An aspartate, set in a loop beside a histidine, lay at the centre of this site on holo-[acyl-carrier-protein] synthase from the Terrabacteria group. The binder was an antibody Fv. All structures and binding effects described here were predicted, not measured, and may be mistaken.

Target: MEVGIDVIEIDRIQQTLERFGDRFLRRVYTERERERYGRRPAELAARFAAKEAVMKALGTGVRGIRWRDIEVLPNRRGKPIVVLHDTAAARAAHLGLTHFSISLTHSRSVAMAVVVATKRAPMDGEADGS

Starting design: VH: QVQLQESGPGLVKPSETLSLTCTVSGFSVSDYVWHWVRQAPGKGLEWLGVISFNGYTAYNTPFTSRLTISVDTSKNQFSLKLSSVTAADTAVYYCARSDRSYLDHWGQGTLVTVSS VL: EIVLTQSPDFQSVTPKEKVTITCRASQSVFYNLHWYQQKPDQSPKLLIKHASTLESGIPSRFSGSGSGTDFTLTINSLEAEDAATYYCQQSFLLPATFGQGTKLEIK

Structure prediction before any mutation:
């Protein structure tokens, strides 16, 4: 079992958006994440923290894994689900980690994410919310 | 426009090493993630493995002891080596590109026959 | 390891008919299910990504639906050129896996 946690100030994400705009969004977020959250700094901050938390659970820094290879999208019931692509998926497979549970939250000023990664899938309905 | 082309020997003897190269044009191998997939005659698609631009690899379980995927950025190529081949390794071998785990560009495929 | 089971294995179809192919995963793959078309002696071609998103340049008669474990590829008015083998592929967990394929032939 591996765990990652991250906290980020929403203002830092907002300042980065003001300074770099769409270039920042394309570098860090997938098209589906940008379509859903691109104009919502608190949600962008929560997803940024989620990606950092996943990287910590995988035992790597940003250098080994692309930001957009960690995708966080809601299932039909609104529960955030982690999807790993390419470099992140390869690292997870190497570690034998097959399931990632995530929880996200934010206040007016701070966003936080916690990730638990395990070697086996728990219940079948978790990813799709059934 | 991205083009992928597999090259290598079409005939390999049993117990030897199958070696293939995928040459990439239109994009740098450093910008994407690269896969090998094979298809035995009359059969379905079988995923073999992946290499990221920084050299991280993952291999399908039956191949972990025999398969090596590598990248050569100076030649804009990535390669497959499969050791200790048998007739069961006879297949068309495809290289493919992904950016988000679906395979959006495929090479033409090259048939490799394992026979004495 | 996630097993994908397609149905049917083979179907002989009449032009202009609606065709439905299913893919069932042994465990949830969320939206991470993709569809490919392979014509004889050709490489696979991506049709549908992430369950329902049509790849650029693919005719609108192709559509995909589903999430979790049950997915469907639909061809809403079959054309002769659609005779091919169709594969689903999941990307939720490595190793990536493909369904066994569904071959469509024209009557």

HC and LC mark the antibody's heavy and light chains, each numbered sequentially. Residues without either label belong to the target.

At the start, CDR-H3 hydrogen-bonded to the loop residues His85 and Asp86. LC Phe30 rested on a largely hydrophobic strand surface around Ile81, and LC Leu94 lay against the alanines of a helix.

## Mutant 1: CDR-L1

LC Ser28Met sharply reduced predicted binding. The serine had only grazed Ala127 and Asp128, yet the mutant could not be placed reliably on the target. Such light contacts did not explain the loss.

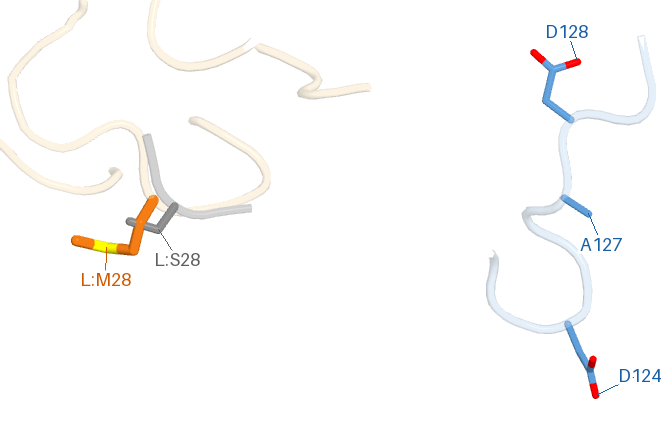
LC Ser28Met is shown with Asp124, Ala127 and Asp128, with the old side chain gray, the new one orange and target residues blue. These views use one predicted model apiece and draw its polar contacts as dashes; the text follows the consensus of the predictions, so the two can differ.

## Mutant 2: CDR-H1 and H3

With HC Tyr32Lys, Asp99His and Ser101Lys, predicted affinity fell steeply. HC Asp99 had formed a salt bridge with Arg66, and HC Ser101 had hydrogen-bonded to His85 and Asp86. No dependable binding mode remained, perhaps because these bonds were disrupted and positive charge was added near Arg66.

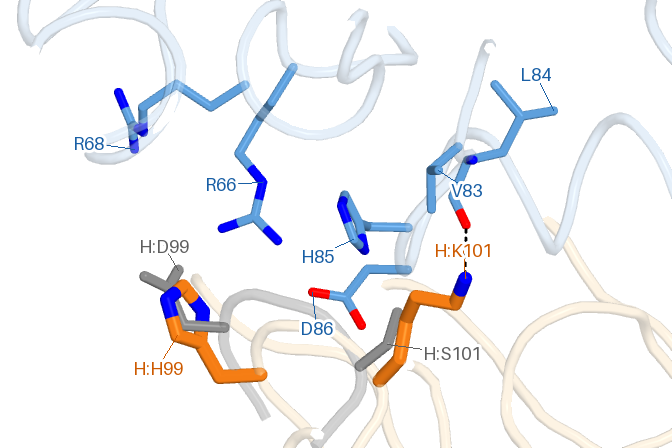
HC Ser101Lys and Asp99His are shown with Arg66, His85 and Asp86.

## Mutant 3: CDR-H2

HC Tyr56Asp made the modelled interaction much stronger and was carried forward. The tyrosine had merely brushed Gly64, whereas the aspartate formed a salt bridge with Arg91 on the helix. This pairing of opposite charges probably outweighed the loss of LC Phe30's contact with Ala127.

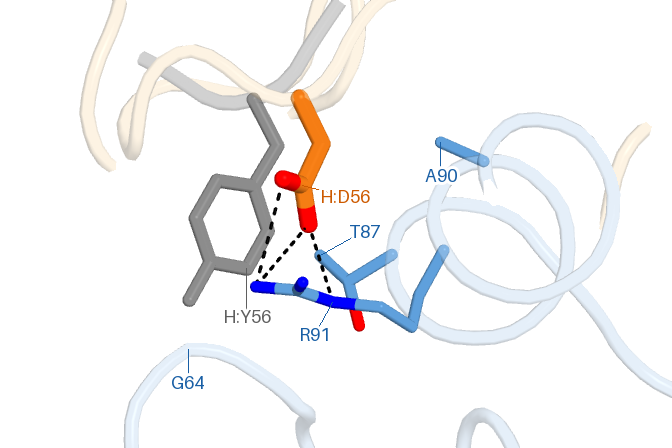
HC Tyr56Asp is shown with Gly64, Thr87, Ala90 and Arg91.

## Mutant 4: CDR-H3 and L1

HC Arg100His with LC Asn32Phe was far inferior by the score to the best design so far. The arginine's backbone had bonded to His85 and Asp86, and the asparagine had rested on Val83. The mutant had no convincing placement. A new ring may have crowded the interface, but neither mutation was tested alone.

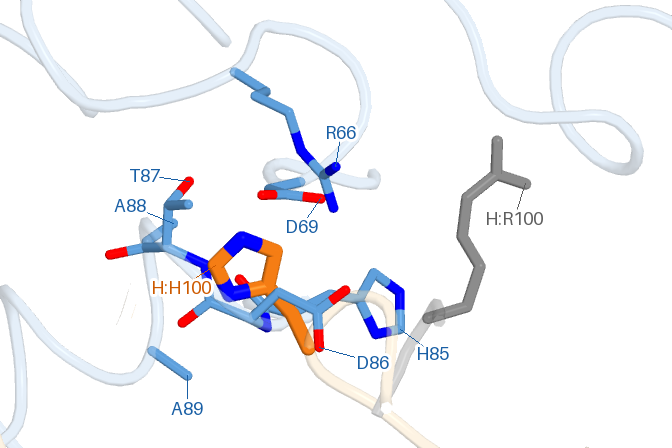
HC Arg100His, laid onto the earlier design's pose, is shown with His85, Asp86 and Thr87.

## Mutant 5: CDR-H3

HC Arg100Ser left predicted binding essentially unchanged and was not kept. Serine preserved the backbone hydrogen bond to Asp86, lost the one to His85 and removed a positive charge near Arg68, while HC Ser101 settled against His85. These effects may have cancelled.

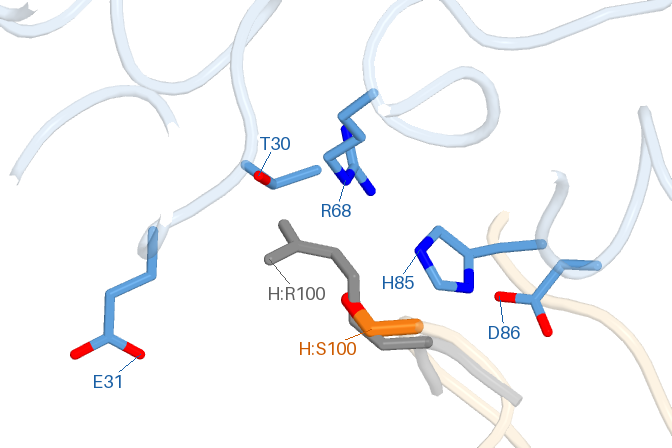
HC Arg100Ser is shown with Arg68, His85 and Asp86.

## Mutant 6: CDR-H2 and H3

HC Phe53Ser, Arg100Ser and Leu103Phe together improved predicted binding, giving the best design so far. HC Ser53 gave up the ring's contact with Thr87, HC Ser100 kept the backbone bond to Asp86, and HC position 103 made no lasting target contact before or after. The contacts left the gain unexplained.

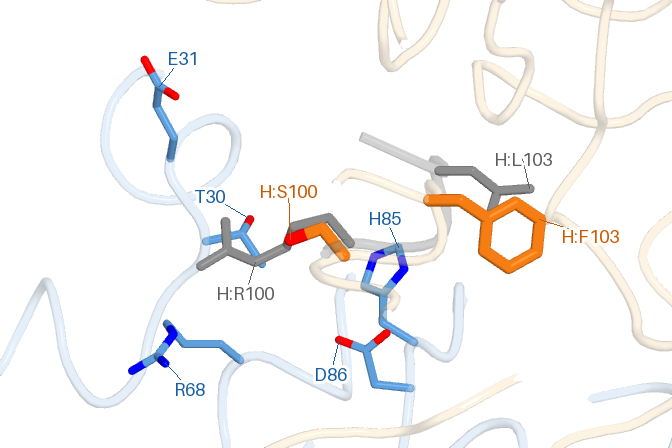
HC Arg100Ser and Leu103Phe are shown with Arg68, His85 and Asp86.

## Mutant 7: CDR-H3 and L1

Combining HC Ser98Arg, HC Ser101Arg and LC Asn32Ile made the antibody far less likely to bind, by the model. The serines had supplied hydrogen bonds to His85 and Asp86, while the asparagine had skimmed Val83 and His85. No reliable complex emerged. Although arginine complements aspartate in charge, there was probably too little room for it here.

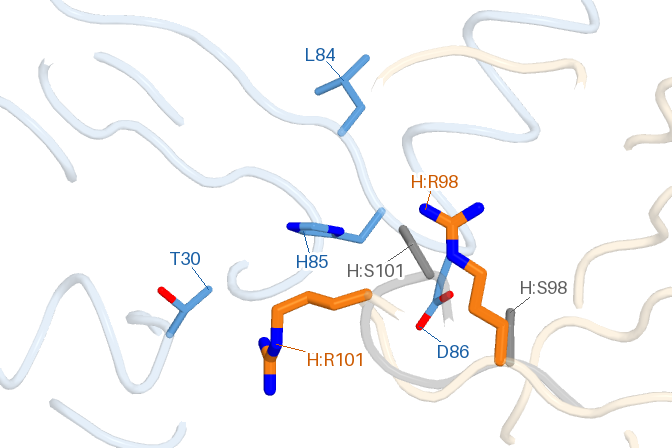
HC Ser101Arg and Ser98Arg are shown with Leu84, His85 and Asp86.

## Mutant 8: CDR-H2, L1 and L3

After HC Asn54Asp, LC Phe30Met and LC Leu94Trp, the modelled interaction got much weaker. HC position 54 lost its hydrogen bond to the Arg63 backbone. LC Phe30 had covered Leu73, Pro74, Asn75, Ile81 and Val83, but methionine reached only Ile81.

The tryptophan added contact with Ala90, while the antibody shifted, gaining some contacts but losing HC Asp56's packing against Arg91 and HC Thr57's backbone bond to His94. Both poorer strand coverage and the shift plausibly contributed.

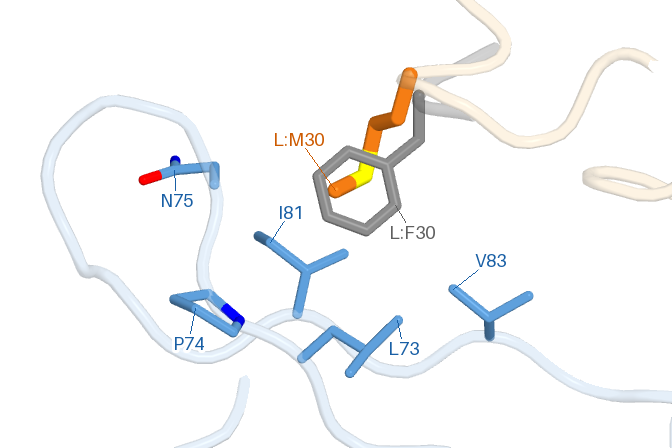
LC Phe30Met is shown with Leu73, Pro74, Asn75, Ile81 and Val83.

## Mutant 9: CDR-H2

HC Ala58Lys reduced predicted binding. Lysine lay more fully against Ala93 than alanine had, but HC Thr57 lost its bond to His94 and LC Phe92 left Val83. Accommodating the long side chain apparently cost more than it added.

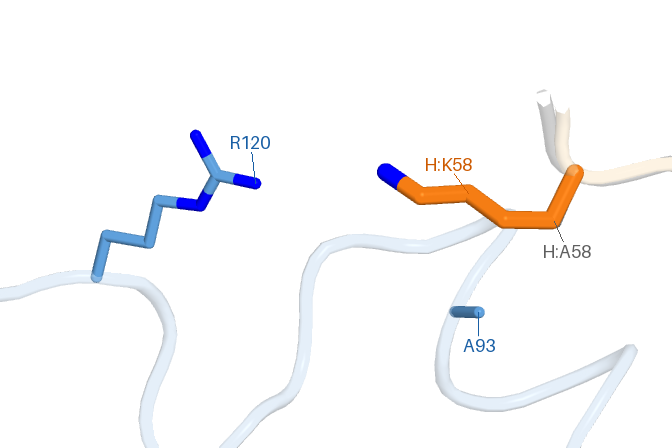
HC Ala58Lys is shown with Ala93 and Arg120.

## Mutant 10: CDR-H3 and L1

The mutant carrying HC Ser100Lys, HC Ser101Asn and LC Tyr31Leu was far inferior by the score. Backbone bonds to Asp86 survived, and the asparagine traded a hydrogen bond to His85 for one to the Leu84 backbone. Leucine, like tyrosine, hardly met Arg32. The damage may have been indirect, since LC Phe30 lost Leu73, Pro74 and Val83.

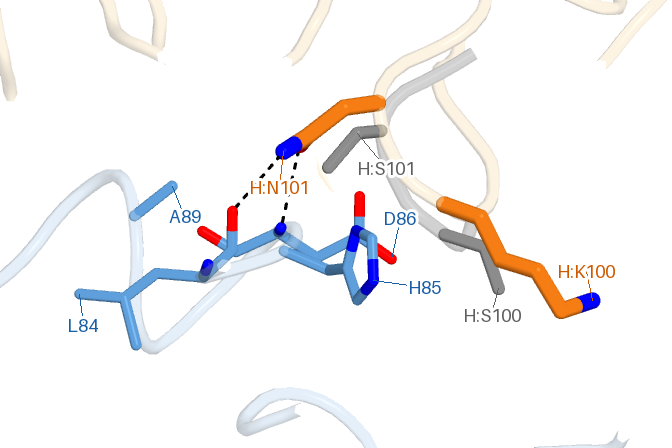
HC Ser101Asn and Ser100Lys are shown with Leu84, His85 and Asp86.

## Mutant 11: CDR-H3 and L1

With HC Ser100Arg, LC Phe30Asn and LC Tyr31Arg, predicted affinity fell sharply. HC Arg100 gained a salt bridge with Glu31, and LC position 31 stayed marginal to Arg32. However, the small, polar LC Asn30 only grazed Pro74 and Asn75, and HC Thr57's bond to His94 disappeared. The new charge pair seemingly could not make up for losing broad aromatic packing.

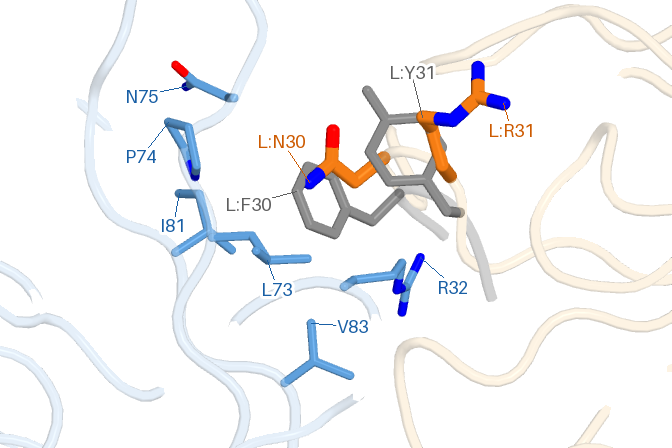
LC Phe30Asn and Tyr31Arg are shown with Arg32, Pro74, Asn75 and Ile81.

## Mutant 12: CDR-H2

HC Ser53Phe scored about level with the best design so far, so serine stayed. The restored ring lay against Thr87, whereas serine had just brushed Gly64. That extra packing appeared to be worth little.

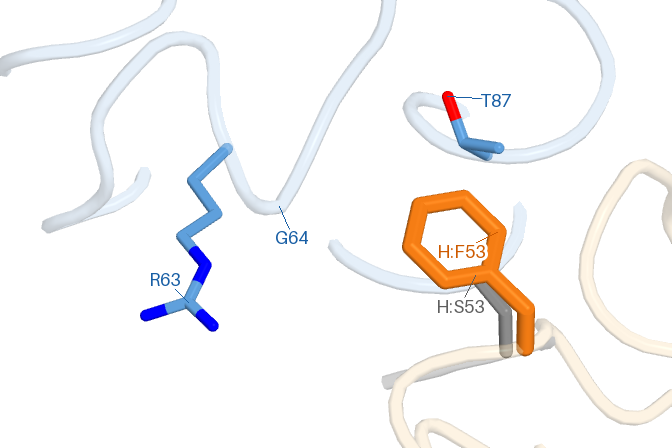
HC Ser53Phe is shown with Arg63, Gly64 and Thr87.

## Mutant 13: CDR-H1, H3 and L2

HC Ser30Thr, HC Ser100Arg and LC Ser52Thr left predicted binding about the same and were set aside. Neither threonine steadily engaged the target, and nor had the serines they replaced. The arginine bridged to Glu31 and kept the backbone bond to Asp86, again suggesting that this salt bridge added little.

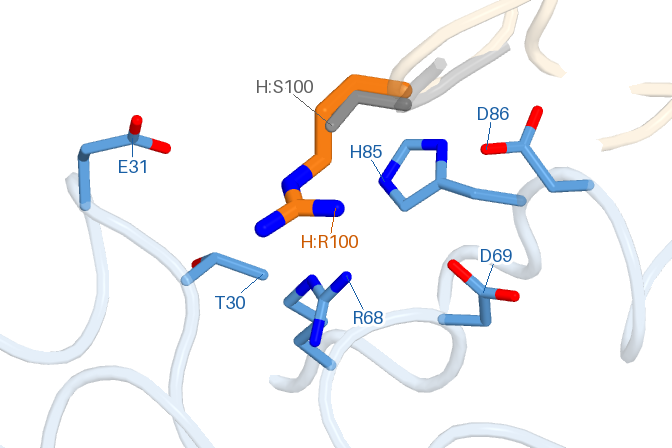
HC Ser100Arg is shown with Glu31, Arg68, His85 and Asp86.

## Mutant 14: CDR-H1, H2 and H3

HC Val33Thr, Ala58Gly and Asp99Leu weakened the modelled interaction. Threonine kept valine's contacts with Asp86 and Thr87, and glycine still skimmed Ala93. Leucine removed a negative charge near Asp86 but sacrificed the Arg66 salt bridge. Light-chain packing on Val83, Ala93 and Thr98 also vanished, so no single cause stood out.

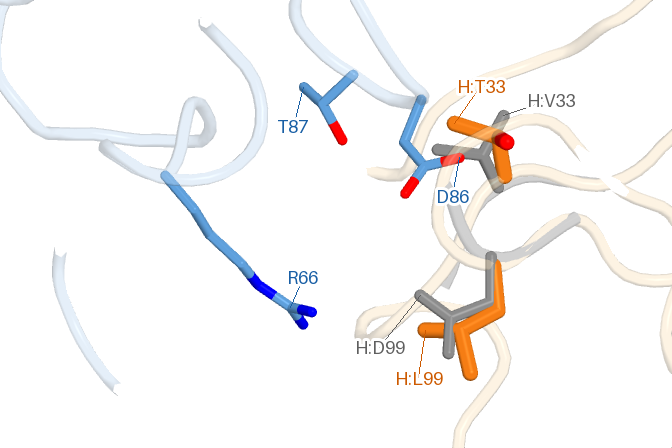
HC Val33Thr and Asp99Leu are shown with Arg66, Asp86 and Thr87.

## Mutant 15: CDR-H3 and L1

With HC Tyr102Ala and LC Asn32Ala, predicted affinity rose, and both mutations were kept. The tyrosine had lacked steady target contact, the asparagine had only brushed Val83 and His85, and neither alanine engaged the target. Elsewhere, HC Ala58 settled onto Ala93, LC Phe92 reached Ile81 and LC His50 regained a hydrogen bond to Arg32. Smaller side chains may have let the surrounding loops fit more closely.

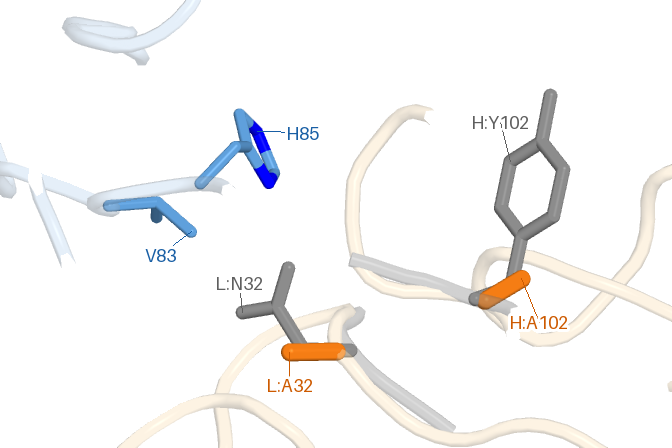
LC Asn32Ala and HC Tyr102Ala are shown with Val83 and His85.

## Mutant 16: CDR-H2 and L1

HC Val50Ile with LC Ser28Asp was about as likely to bind as the best design so far, by the model, and was not adopted. Isoleucine turned a glancing contact with Ala90 into packing, while aspartate lost serine's faint touch on Gly129. The effects were presumably small or offsetting.

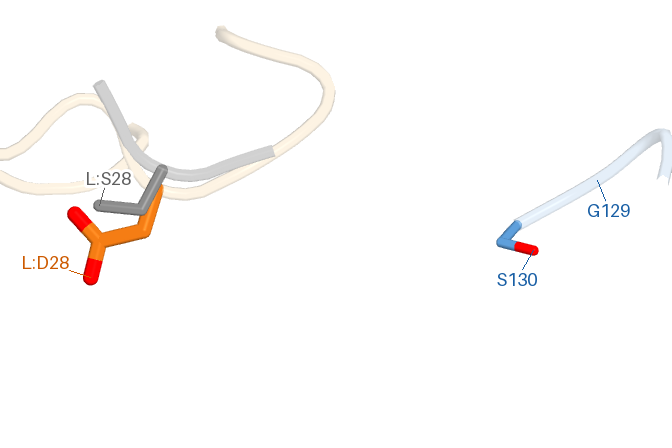
LC Ser28Asp is shown with Gly129 and Ser130.

## What the predictions favored

Mutant 15 was the best overall, far superior to the start by the score. It carried HC Phe53Ser, Tyr56Asp, Arg100Ser, Tyr102Ala and Leu103Phe, together with LC Asn32Ala.

Final design: VH: QVQLQESGPGLVKPSETLSLTCTVSGFSVSDYVWHWVRQAPGKGLEWLGVISSNGDTAYNTPFTSRLTISVDTSKNQFSLKLSSVTAADTAVYYCARSDSSAFDHWGQGTLVTVSS VL: EIVLTQSPDFQSVTPKEKVTITCRASQSVFYALHWYQQKPDQSPKLLIKHASTLESGIPSRFSGSGSGTDFTLTINSLEAEDAATYYCQQSFLLPATFGQGTKLEIK

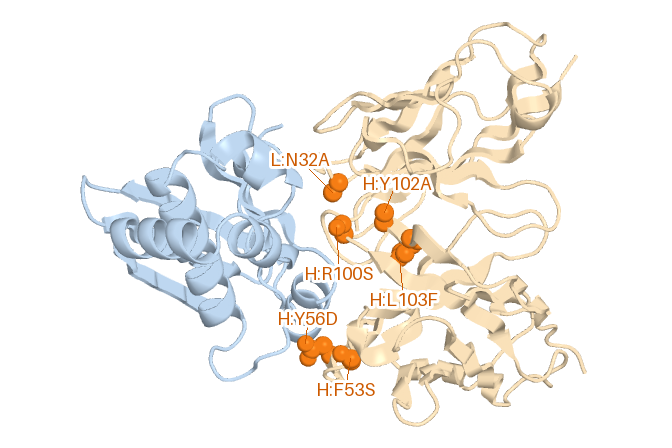
The final complex is shown with the target pale blue, the binder pale orange and side chains differing from the start as orange spheres.

At the His85 and Asp86 loop, the predictions favored small hydrogen-bonding side chains, as in HC Ser98 and Ser101. HC position 100 bonded through its backbone and accepted serine or arginine. On the strand surface they favored a broad aromatic ring at LC position 30, supported by LC Phe92. On the helix they favored an acid at HC position 56 facing Arg91, the clearest single gain, alongside HC Thr57's backbone bond to His94 and compact hydrophobic packing from HC Ala58 and LC Leu94.

Alanines at HC position 102 and LC position 32 were preferred as a pair. The predictions argued against methionine at LC position 28 and lysine at HC position 58. On the less direct evidence of combined mutations, they also argued against crowding Asp86 with long basic side chains at HC positions 98 and 101, or giving up the ring of LC Phe30.